The binder covered a patch on a bacterial CGNR zinc finger domain-containing protein that ran from the N-terminal residues, across a loop rich in basic side chains, to the C-terminal helices. The starting design was a 73-residue minibinder with two helices. All structures and binding outcomes here came from a predictive model, and none was measured experimentally.

Target sequence: MTEFYGDHPALDLMNTVVQGEETWHTDADVMAWLAEAGERGAATAPGKPGELLAAARALRETIRAAVSARKAGTKIDVKALNAALEHARRHMVLVEESGDGLSLQAQYAADTPQQLLAPLAEAAAHLLATADFTLVRKCEDHACTLWFLDRTKSHRRRWCSMALCGNRNKVAAFRQRQQDA

Starting binder sequence: SWEGLTYRQKLALYIRIRERMLRELRRLRKGGEEGQRQYRELYREYRRWPREMEDYLNENSDQWDEEAEAEEQ

Predicted structure:
Amino acid sequence: MTEFYGDHPALDLMNTVVQGEETWHTDADVMAWLAEAGERGAATAPGKPGELLAAARALRETIRAAVSARKAGTKIDVKALNAALEHARRHMVLVEESGDGLSLQAQYAADTPQQLLAPLAEAAAHLLATADFTLVRKCEDHACTLWFLDRTKSHRRRWCSMALCGNRNKVAAFRQRQQDA
Amino acid sequence: SWEGLTYRQKLALYIRIRERMLRELRRLRKGGEEGQRQYRELYREYRRWPREMEDYLNENSDQWDEEAEAEEQ
Repeated sequence: MTEFYGDHPALDLMNTVVQGEETWHTDADVMAWLAEAGERGAATAPGKPGELLAAARALRETIRAAVSARKAGTKIDVKALNAALEHARRHMVLVEESGDGLSLQAQYAADTPQQLLAPLAEAAAHLLATADFTLVRKCEDHACTLWFLDRTKSHRRRWCSMALCGNRNKVAAFRQRQQDA
Repeated sequence: SWEGLTYRQKLALYIRIRERMLRELRRLRKGGEEGQRQYRELYREYRRWPREMEDYLNENSDQWDEEAEAEEQ
């Protein structure tokens, strides 16, 4: 069961390594994550056994490197991400919603591991090209490795979650102020 | 009611409800076919509801400090 604190698919993908610990060990782990992220049920992993796992981990580390470089203001190597983007095979579908609404949705081919993962590569590319990277942040808790996009109006979000990290840091800081007073 | 709670009370309540939902999700995930079906339904609700609460709590986190300071001597 996965929790999503990144507020962006590319950052949620990066957050599947937690405190240096891999959370994906099988193709099934990747499929479960994709289902939870996209609200889809379990399906058979495309490709040969182990191929989806290898492709998903490789894409995650490609995205992590690009995001880290963009945040640091250093050169971004776009080759691997562009290679991942080339696998996107999609068409647009107009979908009827409740209340007579319509939505425009992309429908992706998913016959290969790379095709299945291509929407995540597209999300990462969009983040890198369009986001204000002062708002792409790492959690300030020293033991936390999670990244998030700060979507608050204040632009002052410091933690991946008030419940996960923020409360204990607020308590610790308050206690320190009491000692100093 | 929710509107009558302080920020820190809302945070504490959210933490307790989240913990309870996570326990139920873990239980259902280990179930058979019916458990797996219920897991998917509850997870869909869990994902949507906590997102709204996380957004509120993150947006308003300065209220934590304001409340704590109002209680200082």

Each variant was made from the baseline, the best design up to that point, and compared with it. Edits always refer to the binder and were carried forward only when they improved on the baseline.

R51M, in helix 2, left predicted affinity about the same. The arginine had formed a salt bridge with target D7, whereas methionine found no lasting partner. Salt bridges exposed to water often contribute little, which may explain why this one could be spared.

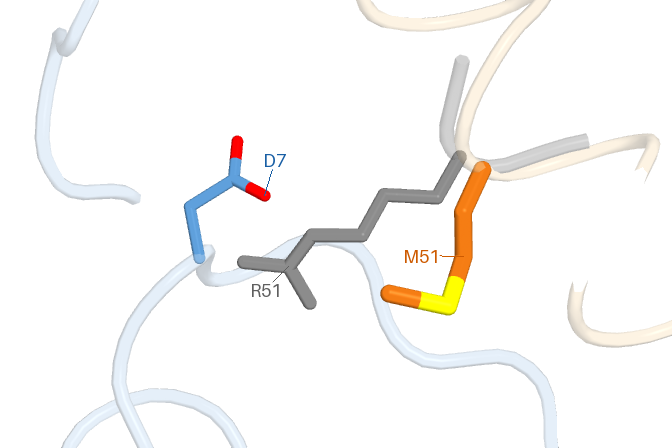
R51M beside target D7, with the old side chain gray, the new one orange and target residues blue. The close-ups each come from a single predicted structure, whose polar contacts are dashed; a bond that most other predictions lack is treated as absent in the text.

L11H, in helix 1, gave a poorer predicted binder. Leucine had rested against target M162, A163 and N167. Histidine lost A163 and hydrogen-bonded to the M162 backbone, while binder E54 gave up its hydrogen bond to target S161 for another to that backbone. A polar ring probably suited this largely nonpolar spot less well than leucine.

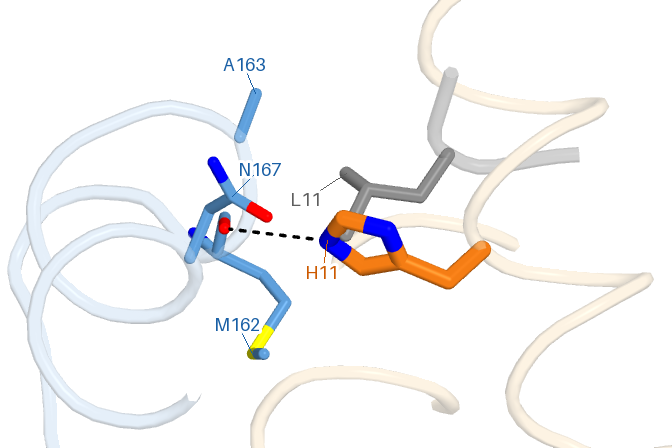
L11H with target M162, A163 and N167.

With E69S, predicted affinity was essentially unchanged. Neither glutamate nor serine held a consistent contact with the target from this position near the end of helix 2.

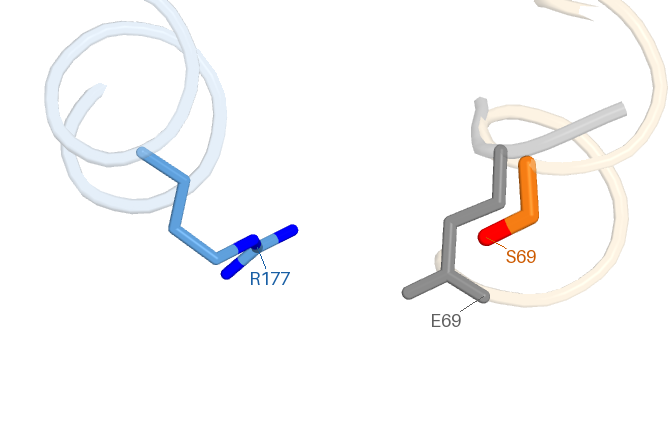
E69S with target R177.

D62E had no clear effect on the predicted stability of the complex. The longer acid kept the helix 2 salt bridge to target R156, and another appeared between binder E72 and target R177. The flexible R156 side chain could apparently accommodate either length.

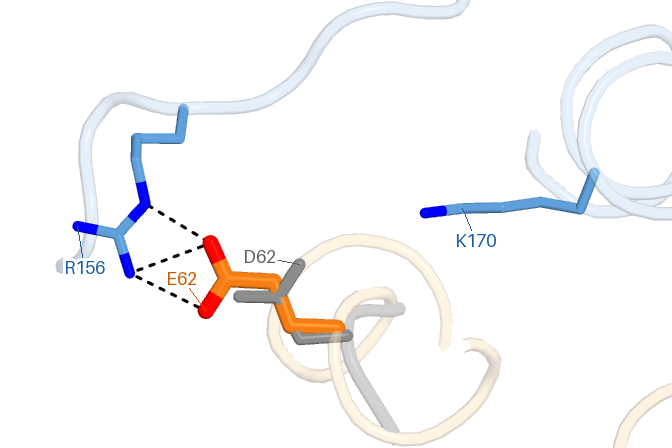
D62E with target R156 and K170.

I15V yielded an equally good predicted binder. Both branched, nonpolar side chains reached from helix 1 to target A163, so isoleucine's extra carbon seemed to add little.

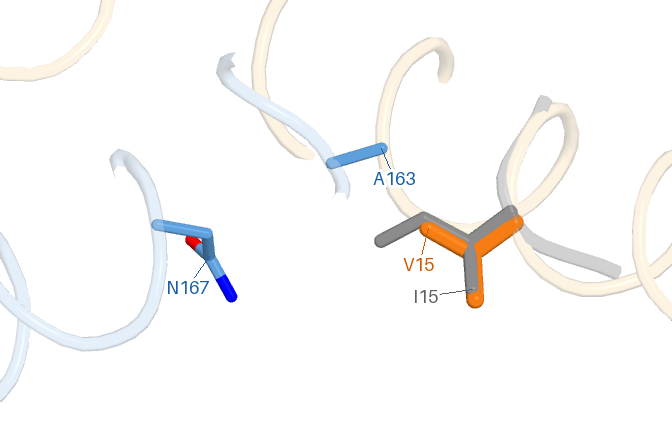
I15V with target A163 and N167.

After N58L, predicted affinity stayed level. Asparagine, in helix 2, had lain against target R157 and hydrogen-bonded to the M162 backbone. Leucine could not make that bond but touched R157, S161 and M162, and the broader contact may have compensated.

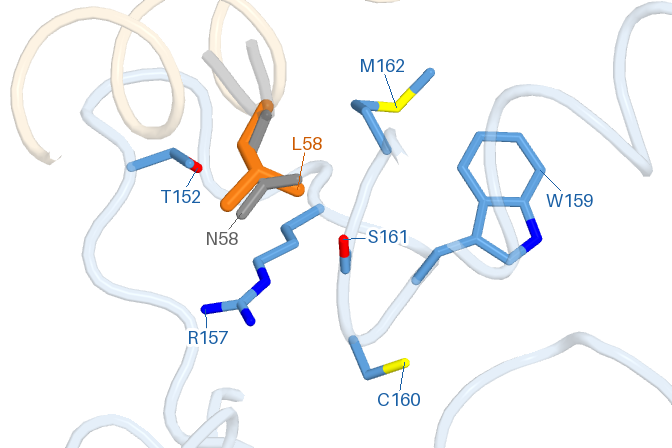
N58L with target T152, R157 and W159 through M162.

L22F/E54I/E59K/E69T was predicted to destabilize the complex severely. The model could not place this binder reliably, so its contacts were unknown. In the baseline, L22 had touched target M1, E54 had hydrogen-bonded to target S161, and E59 to the backbone of target K153. Removing three acids and adding a lysine plausibly suited this basic surface poorly, but no single edit could be blamed.

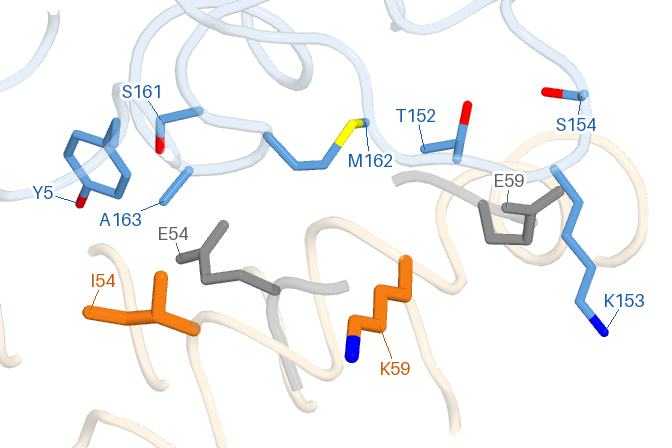
E54I and E59K with target Y5, T152 through S154 and S161 through A163.

N58Q made little difference to predicted affinity. Glutamine stayed against target R157 and hydrogen-bonded to the backbone of W159 instead of M162, apparently an even trade.

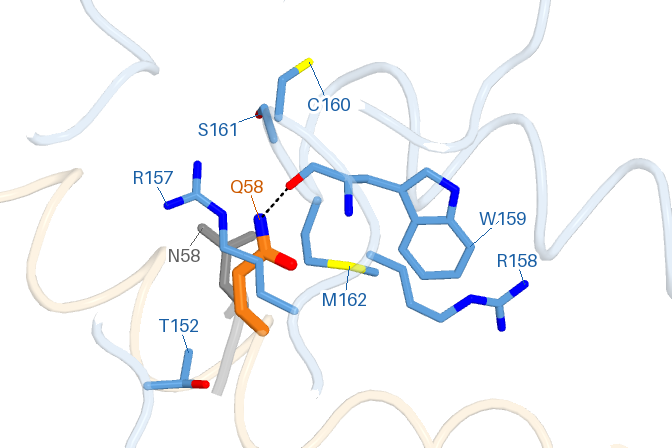
N58Q with target T152 and R157 through M162.

D55Q/N58H/W64Y/E72L produced a better predicted binder, and these four helix 2 edits entered the baseline. Q55 removed a negative charge from beside target D7 and only grazed R151 and T152. H58 hydrogen-bonded to target R157 while lying against it, S161 and M162. L72 extended its position's contact from target F174 to R177 and Q178. Y64 kept target K170 but lost tryptophan's contacts with N167, V171 and F174. Less repulsion and wider contact at positions 58 and 72 could explain the gain, although the contributions were not separated.

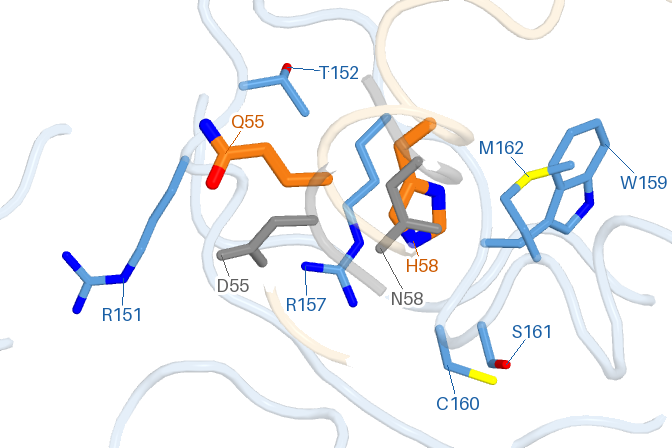
N58H and D55Q with target R151, T152, R157 and W159 through M162.

For S61A, predicted affinity matched that of the new baseline. Alanine preserved both the contact with target M162 and the hydrogen bond to K170. That bond came from the backbone of binder helix 2, so it did not need the serine hydroxyl.

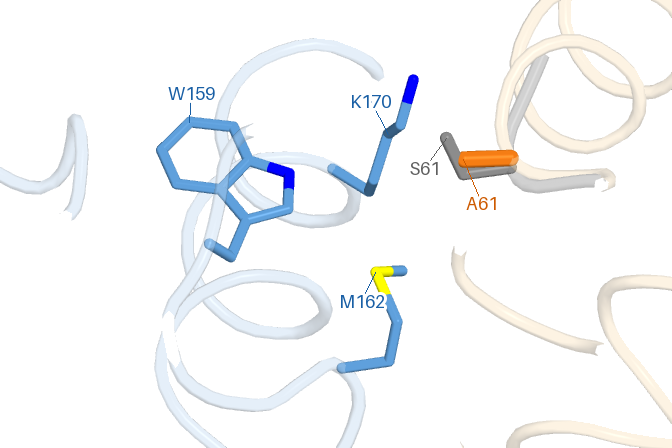
S61A with target W159, M162 and K170.

L11V lowered predicted affinity. The shorter valine still met target N167 but no longer reached M162. Together with the histidine result, this suggested that position 11 needed both leucine's reach and its nonpolar character.

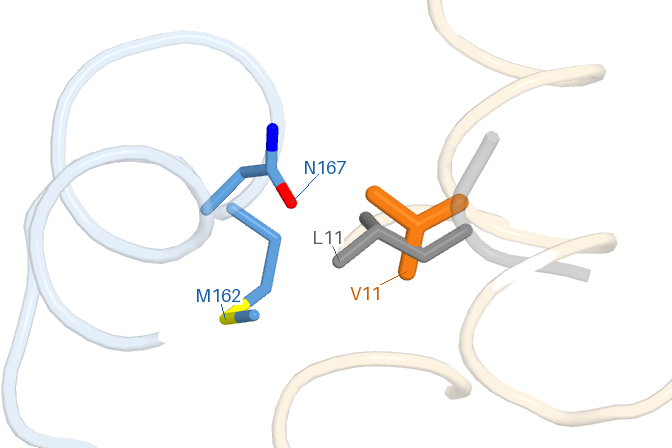
L11V with target M162 and N167.

R29L was neither a better nor a poorer predicted binder. Arginine, in helix 1, had leaned on target M1, which leucine merely brushed. This contact at the rim of the interface appeared to matter little.

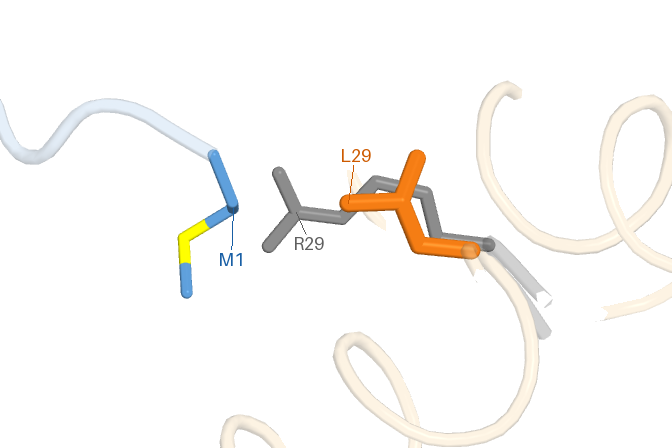
R29L with target M1.

Y43F was predicted to leave the complex about as stable as before. Losing the hydroxyl cost helix 2 a hydrogen bond to the backbone of target T2, but the ring stayed against M1 and E36 and also met F4. The ring's contacts seemed to be enough.

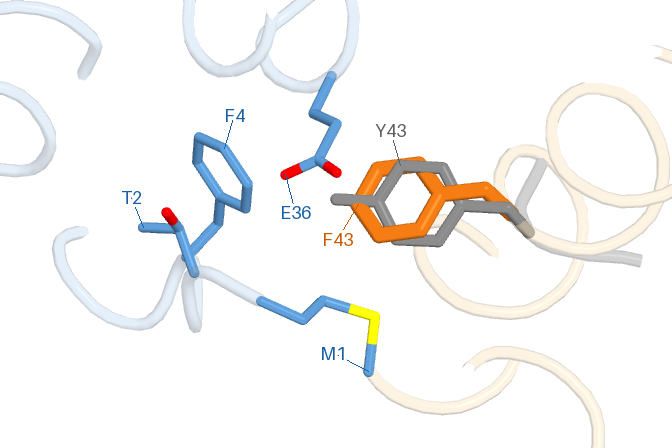
Y43F with target M1, T2, F4 and E36.

Predicted affinity fell with Y7F/L57A/E59D/Y64W. F7 lost a faint contact with target M162, while A57 still touched that methionine with a much smaller side chain. D59 kept the hydrogen bonds to target K153 and S154 but lay less closely against S154. W64 regained target V171 and F174, and binder L72 lost target R177. Thinner coverage of M162 or the shorter acid may have been costly, but the contacts did not single out a cause.

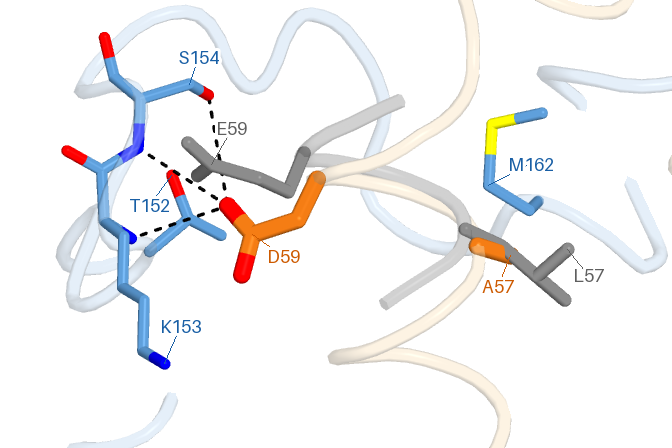
E59D and L57A with target T152, K153, S154 and M162.

Y7F alone left predicted affinity where it was. Either ring only skimmed target M162 from helix 1. The preceding loss therefore probably came from the other edits or from their combination.

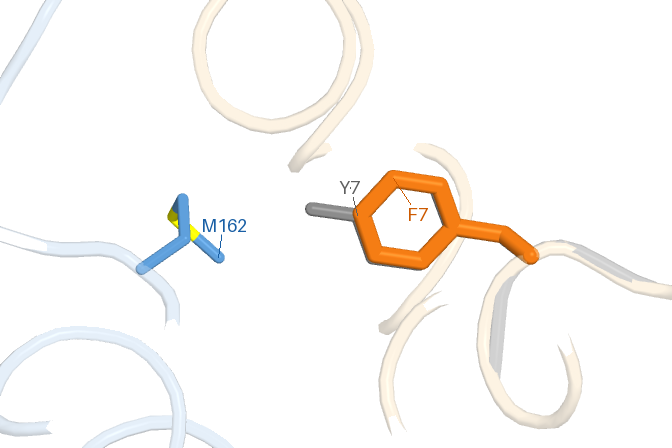
Y7F with target M162.

P50S was predicted to stabilize the complex and joined the baseline. Neither residue made a persistent contact with the target. Elsewhere, binder Y46 settled against target E3, and binder E59 lost a hydrogen bond to target S154. These shifts did not clearly explain the gain. Proline lacks a backbone NH and tends to bend a helix, so serine may have let helix 2 sit more favorably.

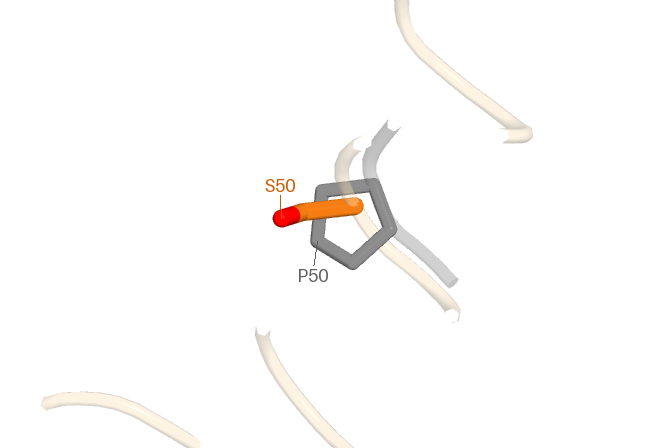
P50S, with no target residue close enough to be drawn.

E54R/L57V/E59N/S61E resulted in a poorer predicted binder. E54 had hydrogen-bonded to target S161 and the backbone of M162 and A163. Arginine abandoned that network for a salt bridge with target D7 and brought its positive charge near R157, which lost its hydrogen bond to binder H58. N59 lost the bond to the target S154 backbone, and V57 stayed against target M162. E61 added a hydrogen bond to target W159 and a salt bridge with K170. Losing the E54 network was a plausible cause, though it was not tested alone.

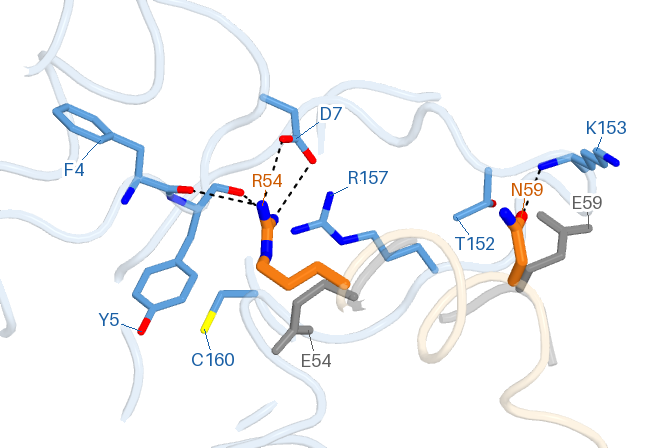
E54R and E59N with target F4, Y5, D7, T152, K153, R157 and C160.

L11F/R26A/R29W/E59Q had lower predicted affinity. F11 still touched target M162 and N167, while A26 and W29 gave up marginal contacts around target M1. Q59 lost its position's charge and the bond to the target S154 backbone. Binder E54 also lost its bond to target S161, and binder S61 its contact with target M162. The bulky ring may have crowded that area, or the neutral amide may have held the basic loop less well.

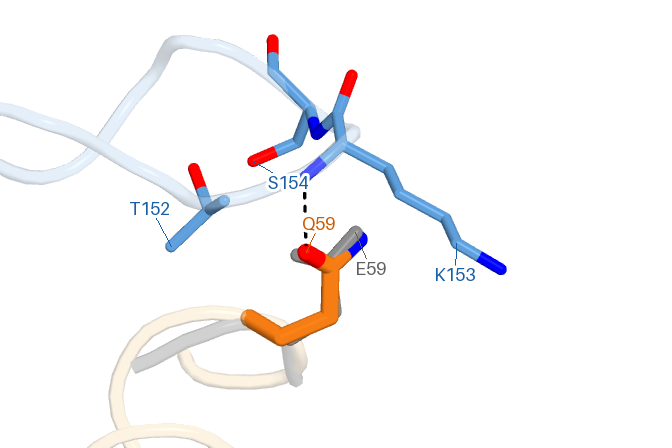
E59Q with target T152, K153 and S154.

The best design overall carried P50S/D55Q/N58H/W64Y/E72L. Its predicted affinity was far higher than that of the starting design, and its interface was modelled with confidence.

Final binder sequence: SWEGLTYRQKLALYIRIRERMLRELRRLRKGGEEGQRQYRELYREYRRWSREMEQYLHENSDQYDEEAEAELQ

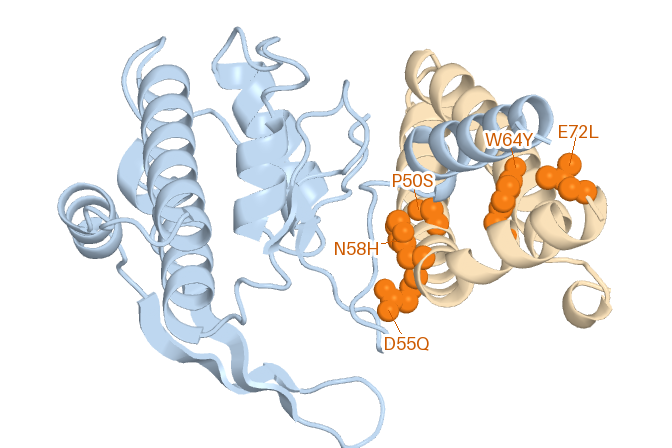
The whole final complex, with the target pale blue, the binder pale orange and side chains that differ from the start as orange spheres.

Against this target, the predictions favored close coverage of target M162 and its neighbors by binder L11, Y14, I15 and L57. Position 11 had the clearest preference, for leucine over a shorter or more polar side chain. Along the target's basic loop, they favored E54 bonded to S161 and the adjoining backbone, E59 bonded to the K153 and S154 backbone, and either acid at position 62 facing R156. Every replacement of E54 or E59 accompanied a predicted loss, though always alongside other edits.

Toward one end of the interface, binder R18 and Y46 engaged target E3, and either tyrosine or phenylalanine at position 43 covered target M1. Toward the other, binder D65 paired with target K170, and a small A68 met target F174. Neutral Q55, H58, Y64 and nonpolar L72 were favored as a set, and serine was preferred to proline at position 50. The predictions argued against removing the acids at positions 54 and 59, especially for positive charges, and suggested avoiding an acid next to target D7.